# Fitting a Nanobody to an Aromatic Helical Surface

The surface covered here is mostly helical and rich in aromatic side chains, with a few acidic residues around it and loops and a strand at its edges. It belongs to a MEDS domain-containing protein from a Nitrospirota bacterium, and the sequence shown may be only one domain of that protein. The binder is a nanobody, a single antibody domain that reaches its target mainly through three loops, CDR1, CDR2 and CDR3. The structures and the verdicts on binding are all computed; nothing here has been measured in a laboratory.

Target sequence: MALFRVKYLRFMSLTCDTRPQGRHEIVISESLSTKEAHKALFCFDDEAYQIAGEGLFSALRQSASEGALKIHISGGWEWMLCLALWKEGRPAREEVFSLLKTLGLSDDDLRPFTSPDCNDIFHYLCYGQRFDVFRRLCTKAKRVSETKIIHTGSIRINCHLVAEETGQIVASSL

Starting nanobody sequence: QVQLQESGGGLVQAGGSLRLSCAASGNISSTFDAGWYRQAPGKEREFVAAILKSGIIFYADSVKGRFTISRDNAKNTVYLQMNSLKPEDTAVYYCASPLGLYWGQGTQVTVSS

Folding the sequences together gives this model.
């Protein structure tokens, strides 16, 4: 049993929410694994989920145009970075570093990561138990997405960061 | 489906050395992230050292210069060489993956003054 799972899950219900969700509350997930992570906590019907893969932004825009009122985004580290930067495709390393500094990382934190992919930084933060940074990232992703999606009436977005290794949500937007 | 087994703990005098091993088995890729945490009695578990699959290594400030983490991918084993041990290093040492999905059972390190 993972100690980080127990701590994190105490802020979220460990039982499925049996309340009905409306047709206008949907989940955009990156993969089957990130769908399963969300479903384990929220227990939405399968009809609420769509797996977008590389089509995050098109799925988000299409769901908004189809009348979604609340959109959950369930994805990995790169998806949260893309939302927080509002960048389709992989963000440049410099953009990622600038973002992460606003979320609490120092130049010393970032110095070792000259060549590796973004997952190294994610795992560095995992070992440091920097769940505060993960939550700030999800909150930034939520705020940017809600601002950038122009629609009649507000759309509420909840962002859920899933760790690939555990298949579990490790942070969510408030 | 990954199992981690720590070994190499024991009793040592201050200034001495120990080498901890963490053997990984089960469904593991040829390279993996591995790290060490420790927990002293009455204290929260704290990070010690990690080696990422990319080869990036980092340490807690309290052990920098005294501890060295290394990995033998052929043996799926991670090592923690602990030199210049202090009584403050007394703890149960755990090998873990990121987010603690996989933990070892821990190995006791006791440093006497």

Residues are numbered sequentially along each chain, not by an antibody scheme.

## The starting interface

The target's Tyr127 is the hub of the modelled interface. The binder's Phe47, Ala50, Leu52 and Phe58 pack against it, while Ala34, Gly35 and Ala96 reach it with backbone hydrogen bonds. To one side, the binder's Ile56 lies on the target's Phe113 and Asp120. To the other, Leu99 in CDR3 covers the target's Cys126, Phe131 and Thr166. Asp33 in CDR1 hydrogen-bonds to the target's His123 but sits near Glu165, which is also negatively charged.

Each step below makes one replacement in the working design, the best design found so far.

## Step 1: glycine 35 to tyrosine

This CDR1 replacement leaves predicted binding greatly reduced. Gly35 has no side chain and offers the target's Tyr127 a backbone hydrogen bond. The model cannot place the new tyrosine reliably, so its contacts cannot be read. The likely problem is size: a bulky ring where there was almost nothing. The starting design remains the working design.

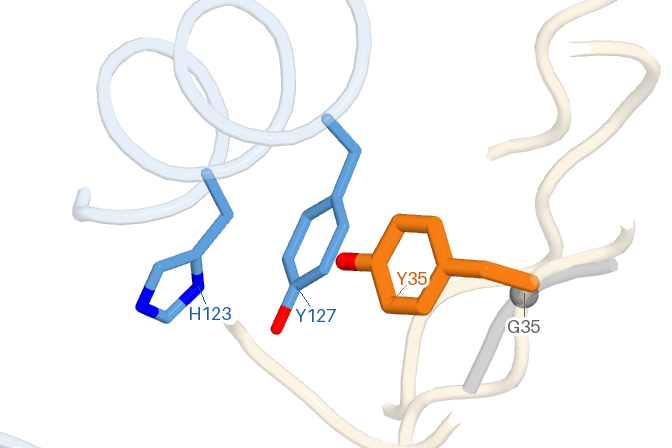
Glycine 35 to tyrosine, with the old side chain in gray, the new one in orange, and the target's His123 and Tyr127 in blue. Dashes in these pictures mark polar contacts in a single prediction; the discussion ignores those that don't recur across predictions.

## Step 2: serine 97 to leucine

With leucine at this CDR3 position, the nanobody is expected to be a weaker binder. Residue 97 makes only marginal contact with the target's Tyr127, before and after. The changes are in its neighbors: Gly35 loses its backbone hydrogen bond to Tyr127, and Pro98 loses its packing on His123 and Tyr127, while Leu99 gains contact with Glu165. A larger, greasy side chain that finds no partner of its own may be disturbing the residues around it. The working design is unchanged.

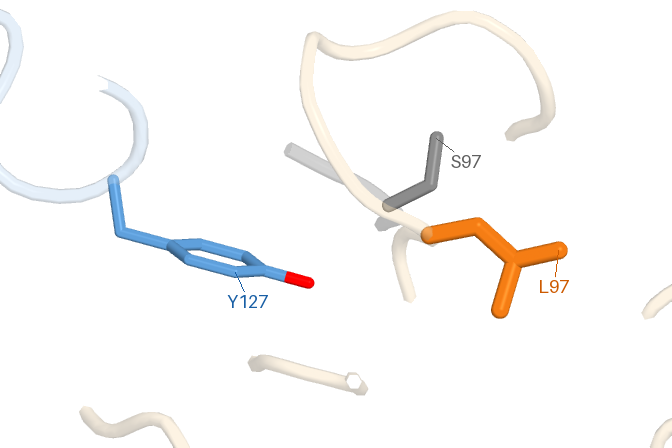
Serine 97 to leucine, beside the target's Tyr127.

## Step 3: isoleucine 56 to tryptophan

The model computes this CDR2 replacement to be strongly unfavorable. Ile56 packs on the target's Phe113 and Asp120; Trp56 keeps Phe113, adds Pro112 and gives up Asp120. The binder's Asp33 also loses its packing on Tyr127. Tryptophan is probably too large for a site that isoleucine fills. Isoleucine stays.

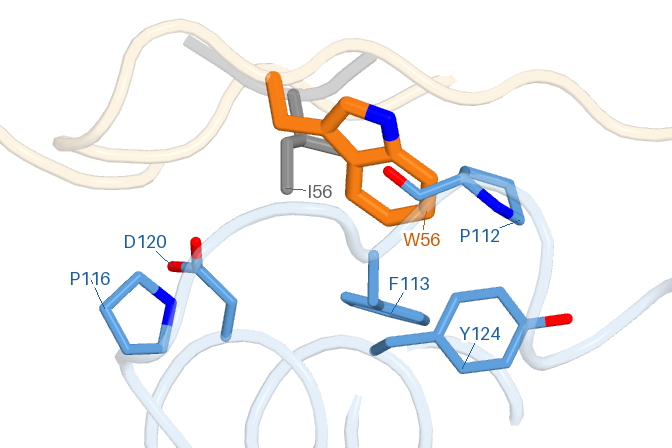
Isoleucine 56 to tryptophan, with the target's Pro112, Phe113, Pro116, Asp120 and Tyr124.

## Step 4: isoleucine 56 to serine

At the same position, a small polar side chain is much less likely to bind, by the model. Ser56 only grazes the target's Asp120 and no longer packs on Phe113. Phe58 moves onto Phe113 and off Tyr127, and Asp33 loses its packing on both His123 and Tyr127, though Leu52 gains His123. Serine is presumably too short and too polar to replace isoleucine's hydrophobic contact. The working design again stands.

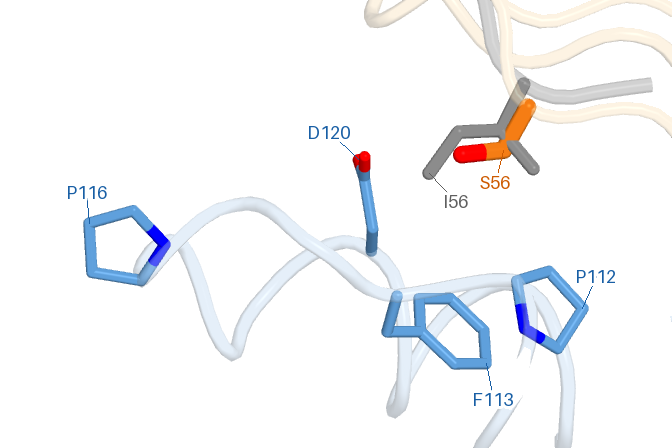
Isoleucine 56 to serine, with the target's Pro112, Phe113, Pro116 and Asp120.

## Step 5: phenylalanine 58 to tyrosine

Adding a single hydroxyl group to this CDR2 ring has a large negative predicted effect. Yet the listed contacts look richer: Tyr58 still packs on the target's Tyr124 and Tyr127, its side chain hydrogen-bonds to the backbone of His123 and Tyr124, and Ile56 gains Pro112. The contacts do not explain the result. It is a useful warning that extra hydrogen bonds in a model need not mean stronger predicted binding. Phenylalanine is kept.

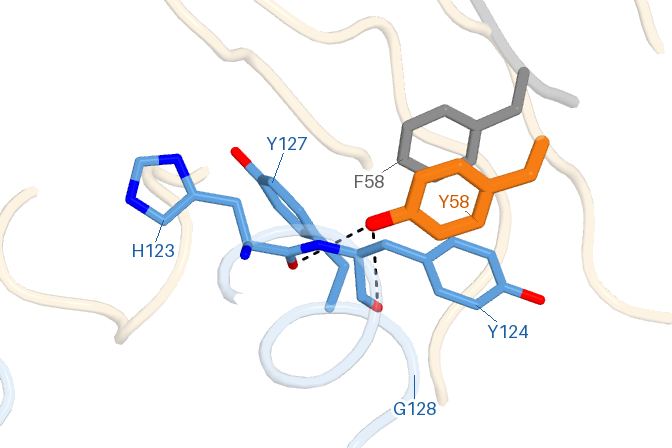
Phenylalanine 58 to tyrosine, with the target's His123, Tyr124, Tyr127 and Gly128.

## Step 6: isoleucine 56 to leucine

Predicted binding is reduced, even though leucine is as hydrophobic as isoleucine and about the same size. Leu56 packs on the same target residues, Phe113 and Asp120. The difference appears next door, where the binder's Phe58 leaves Tyr127 for Pro112 and Phe113. Leucine's different branching may be enough to shift that neighbor. Position 56 remains isoleucine.

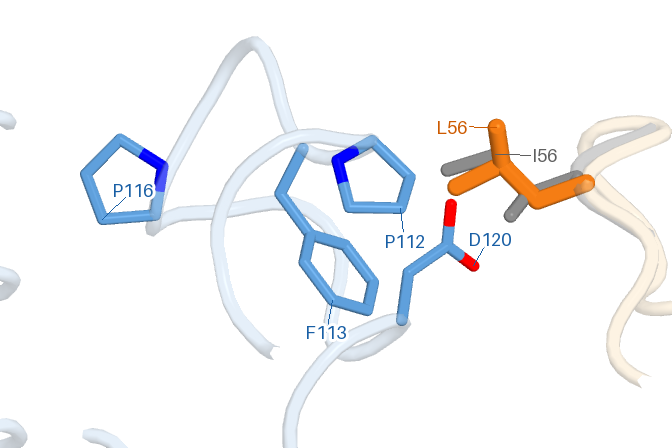
Isoleucine 56 to leucine, with the target's Pro112, Phe113, Pro116 and Asp120.

## Step 7: leucine 99 to glutamate

Putting a negative charge at this CDR3 position leaves predicted binding essentially unchanged. Leu99 packs on the target's Cys126, Phe131 and Thr166. Glu99 instead packs on Phe122, Ala163 and Glu165, and gains hydrogen bonds: its backbone to Glu165, its side chain to the backbone of Glu165 and Thr166. The new polar contacts may be offset by the lost hydrophobic ones and by the like charge of Glu165. With no predicted gain, the replacement is not carried forward.

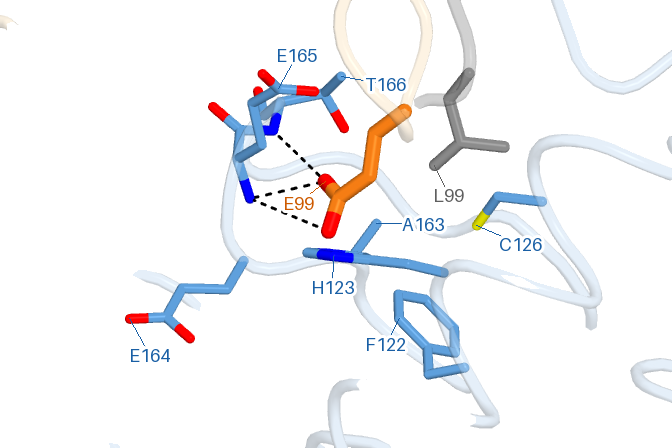
Leucine 99 to glutamate, with the target's Phe122, His123, Cys126, Ala163, Glu164, Glu165 and Thr166.

## Step 8: aspartate 33 to proline

Here too, in CDR1, the prediction barely moves. Asp33 hydrogen-bonds to the target's His123 and packs on His123 and Tyr127. Pro33 keeps only the packing on His123. Losing the hydrogen bond may be balanced by removing a negative charge from the neighborhood of Glu165. In CDR2, Lys53 gains a backbone hydrogen bond to Asp120, while Ile56 trades its packing on Asp120 for Pro112. Aspartate stays in the working design.

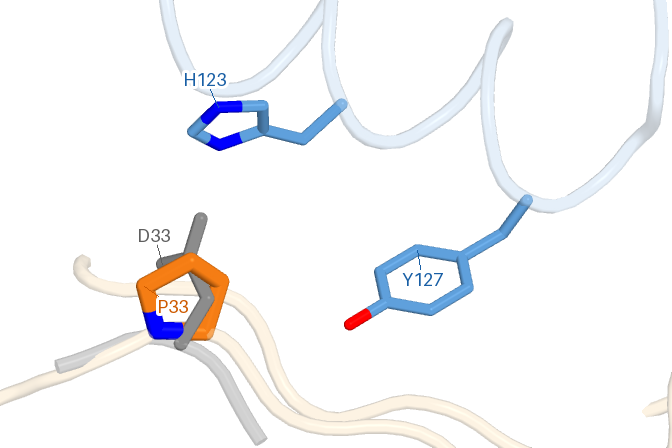
Aspartate 33 to proline, with the target's His123 and Tyr127.

## Step 9: alanine 34 to tyrosine

The large ring makes no real difference to predicted binding. Ala34, in CDR1, gives the target's Tyr127 a backbone hydrogen bond; Tyr34 loses it and hardly touches that residue. The added bulk seems to be tolerated without being put to use, in contrast to tyrosine at the neighboring position 35. The working design keeps its alanine.

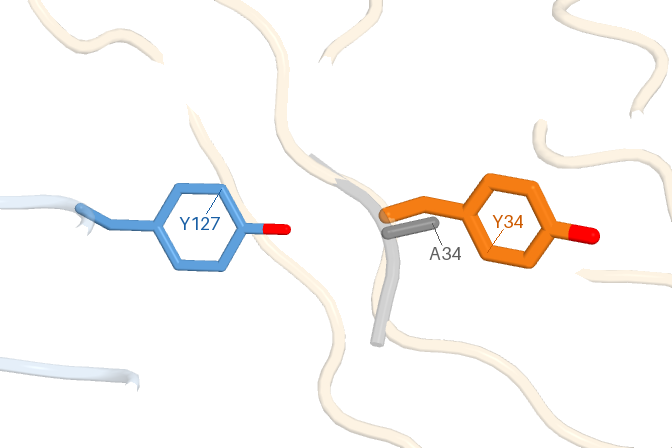
Alanine 34 to tyrosine, beside the target's Tyr127.

## Step 10: phenylalanine 58 to leucine

Without its aromatic ring at position 58, the nanobody is less likely to bind, by the model. Leu58 still packs on the target's Tyr124 but loses Tyr127. New contacts from Ile56 to Pro112 and from Trp103 to Phe4 do not make up for it. Leucine is probably too small, and lacks the flat ring, to cover both tyrosines. Phenylalanine remains.

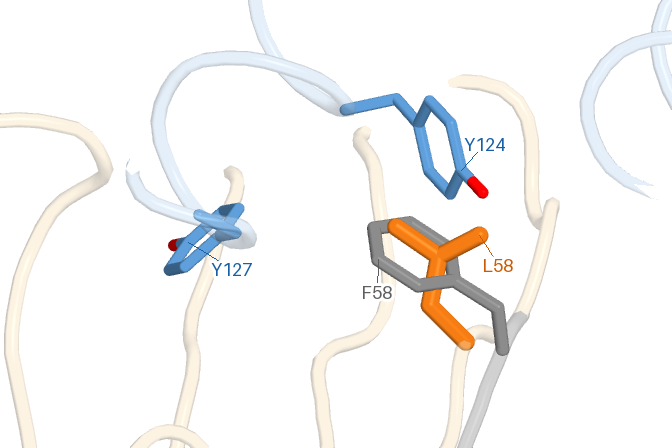
Phenylalanine 58 to leucine, with the target's Tyr124 and Tyr127.

## Step 11: phenylalanine 58 to valine

An even smaller side chain is also computed to be unfavorable. Val58, like leucine, holds the target's Tyr124 and loses Tyr127, and the binder's Ala96 loses its backbone hydrogen bond to Tyr127 as well. Insufficient size is again the simplest reading. The working design is not altered.

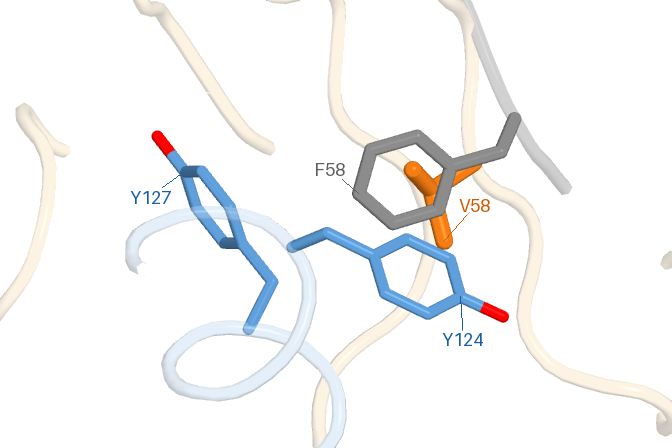
Phenylalanine 58 to valine, with the target's Tyr124 and Tyr127.

## Step 12: leucine 52 to phenylalanine

This CDR2 replacement is expected to give a much weaker binder, although the new side chain touches more of the target. Leu52 packs on Asp120 and Tyr127; Phe52 adds His123 and Tyr124. Its neighbors pay for this: Phe58 shifts from Tyr127 to Pro112 and Phe113, and Asp33 loses its packing on Tyr127. The larger ring may be crowding them. Leucine is retained.

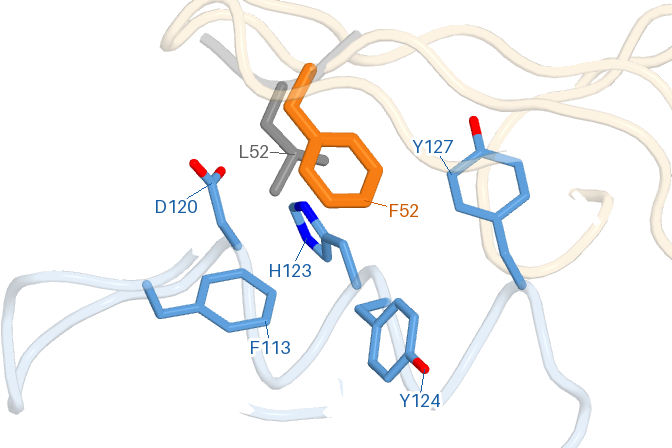
Leucine 52 to phenylalanine, with the target's Phe113, Asp120, His123, Tyr124 and Tyr127.

## Step 13: glycine 100 to leucine

In CDR3, this replacement improves predicted binding. Gly100 only brushes the target's Leu3 and Phe4, whereas Leu100 packs on Phe4, Tyr127 and Phe131. Leu52 and Leu99 both gain packing on His123. Asp33 moves its hydrogen bond from His123 to Tyr127, and Ala34 loses its backbone hydrogen bond. A hydrophobic side chain facing aromatic residues that glycine left uncovered is the likely benefit. Leu100 is carried forward into a new working design.

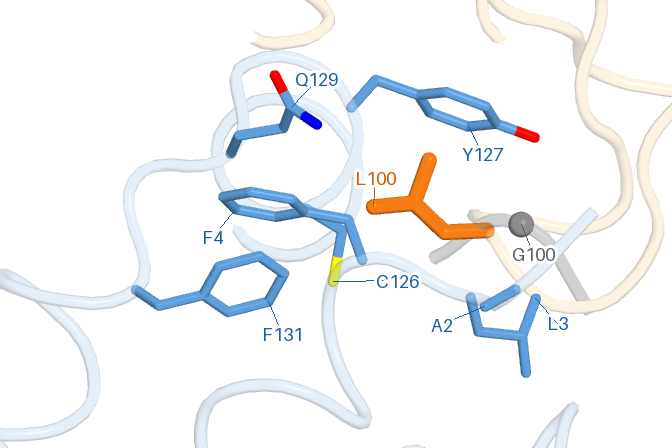
Glycine 100 to leucine, with the target's Ala2, Leu3, Phe4, Cys126, Tyr127, Gln129 and Phe131.

## Step 14: alanine 96 to glycine

Removing one methyl group from this CDR3 residue has a strongly negative predicted effect. Residue 96 is only marginally in contact with the target's Tyr127 either way. Elsewhere, Leu99 loses a backbone hydrogen bond to Tyr127 and Tyr37 loses its packing on Gln129, yet Ala34 and Ser97 gain hydrogen bonds to Tyr127. These mixed changes do not account for so large a drop; glycine's extra flexibility in the loop is one possibility. Alanine stays, alongside Leu100.

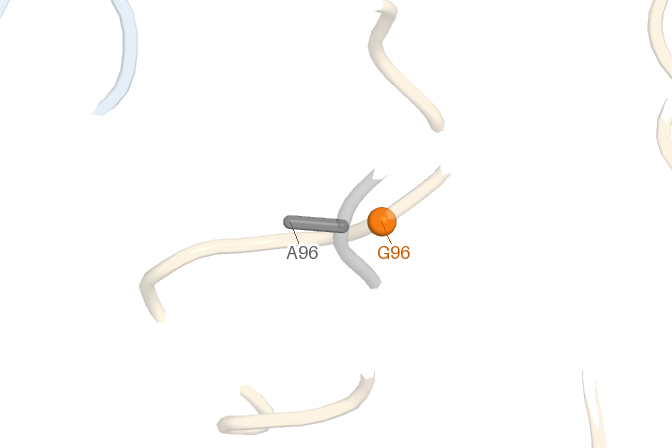
Alanine 96 to glycine, where no target residue is close enough to be drawn.

## Step 15: proline 98 to lysine

The predicted effect of this CDR3 replacement is positive. In the working design, Pro98 barely meets the target's Tyr127 and Thr166. Lys98 makes a backbone hydrogen bond to Tyr127 and packs on Glu165, where its positive charge plausibly suits the acidic side chain. Asp33 returns its hydrogen bond from Tyr127 to His123, and Trp103 loses its packing on Leu3. Lys98 joins Leu100 in the working design.

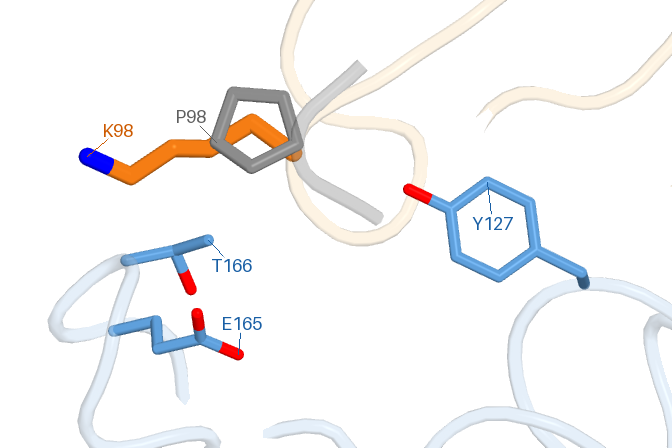
Proline 98 to lysine, with the target's Tyr127, Glu165 and Thr166.

## The best design

The best design overall carries two replacements, glycine 100 to leucine and proline 98 to lysine. It is predicted to bind far better than the starting nanobody, and its modelled interface is confident.

Final nanobody sequence: QVQLQESGGGLVQAGGSLRLSCAASGNISSTFDAGWYRQAPGKEREFVAAILKSGIIFYADSVKGRFTISRDNAKNTVYLQMNSLKPEDTAVYYCASKLLLYWGQGTQVTVSS

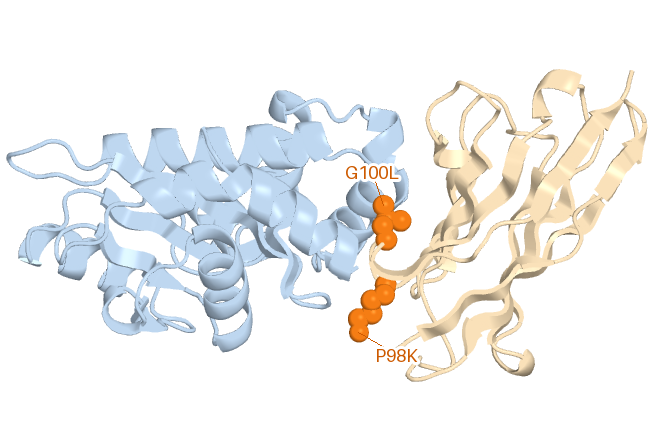
The whole final complex, with the target in pale blue, the binder in pale orange, and the side chains that differ from the start as orange spheres.

## What this target wants from a binder

The predictions favor a hydrophobic binder face built around the target's Tyr127, with charge placed selectively at the edge. In CDR2, position 58 favors phenylalanine: leucine and valine are too small to hold both Tyr124 and Tyr127, and tyrosine fares badly for reasons the contacts do not show. Position 56 favors isoleucine over a larger, a more polar and even a similarly sized side chain. Position 52 favors leucine over phenylalanine.

In CDR3, leucine at 100 covers exposed aromatic surface, and lysine at 98 suits the neighborhood of Glu165. Position 99 accepts either leucine or glutamate with little predicted change, at least in the starting design. Positions 33 and 34 also look tolerant there.

What to avoid is bulk in tight places, such as tyrosine at 35 or leucine at 97, and glycine at 96. Contact counting alone is a poor guide: phenylalanine at 52 and tyrosine at 58 both gain contacts, yet are predicted to bind much less well. A replacement is best judged by what it does to its neighbors as well as by what it touches itself.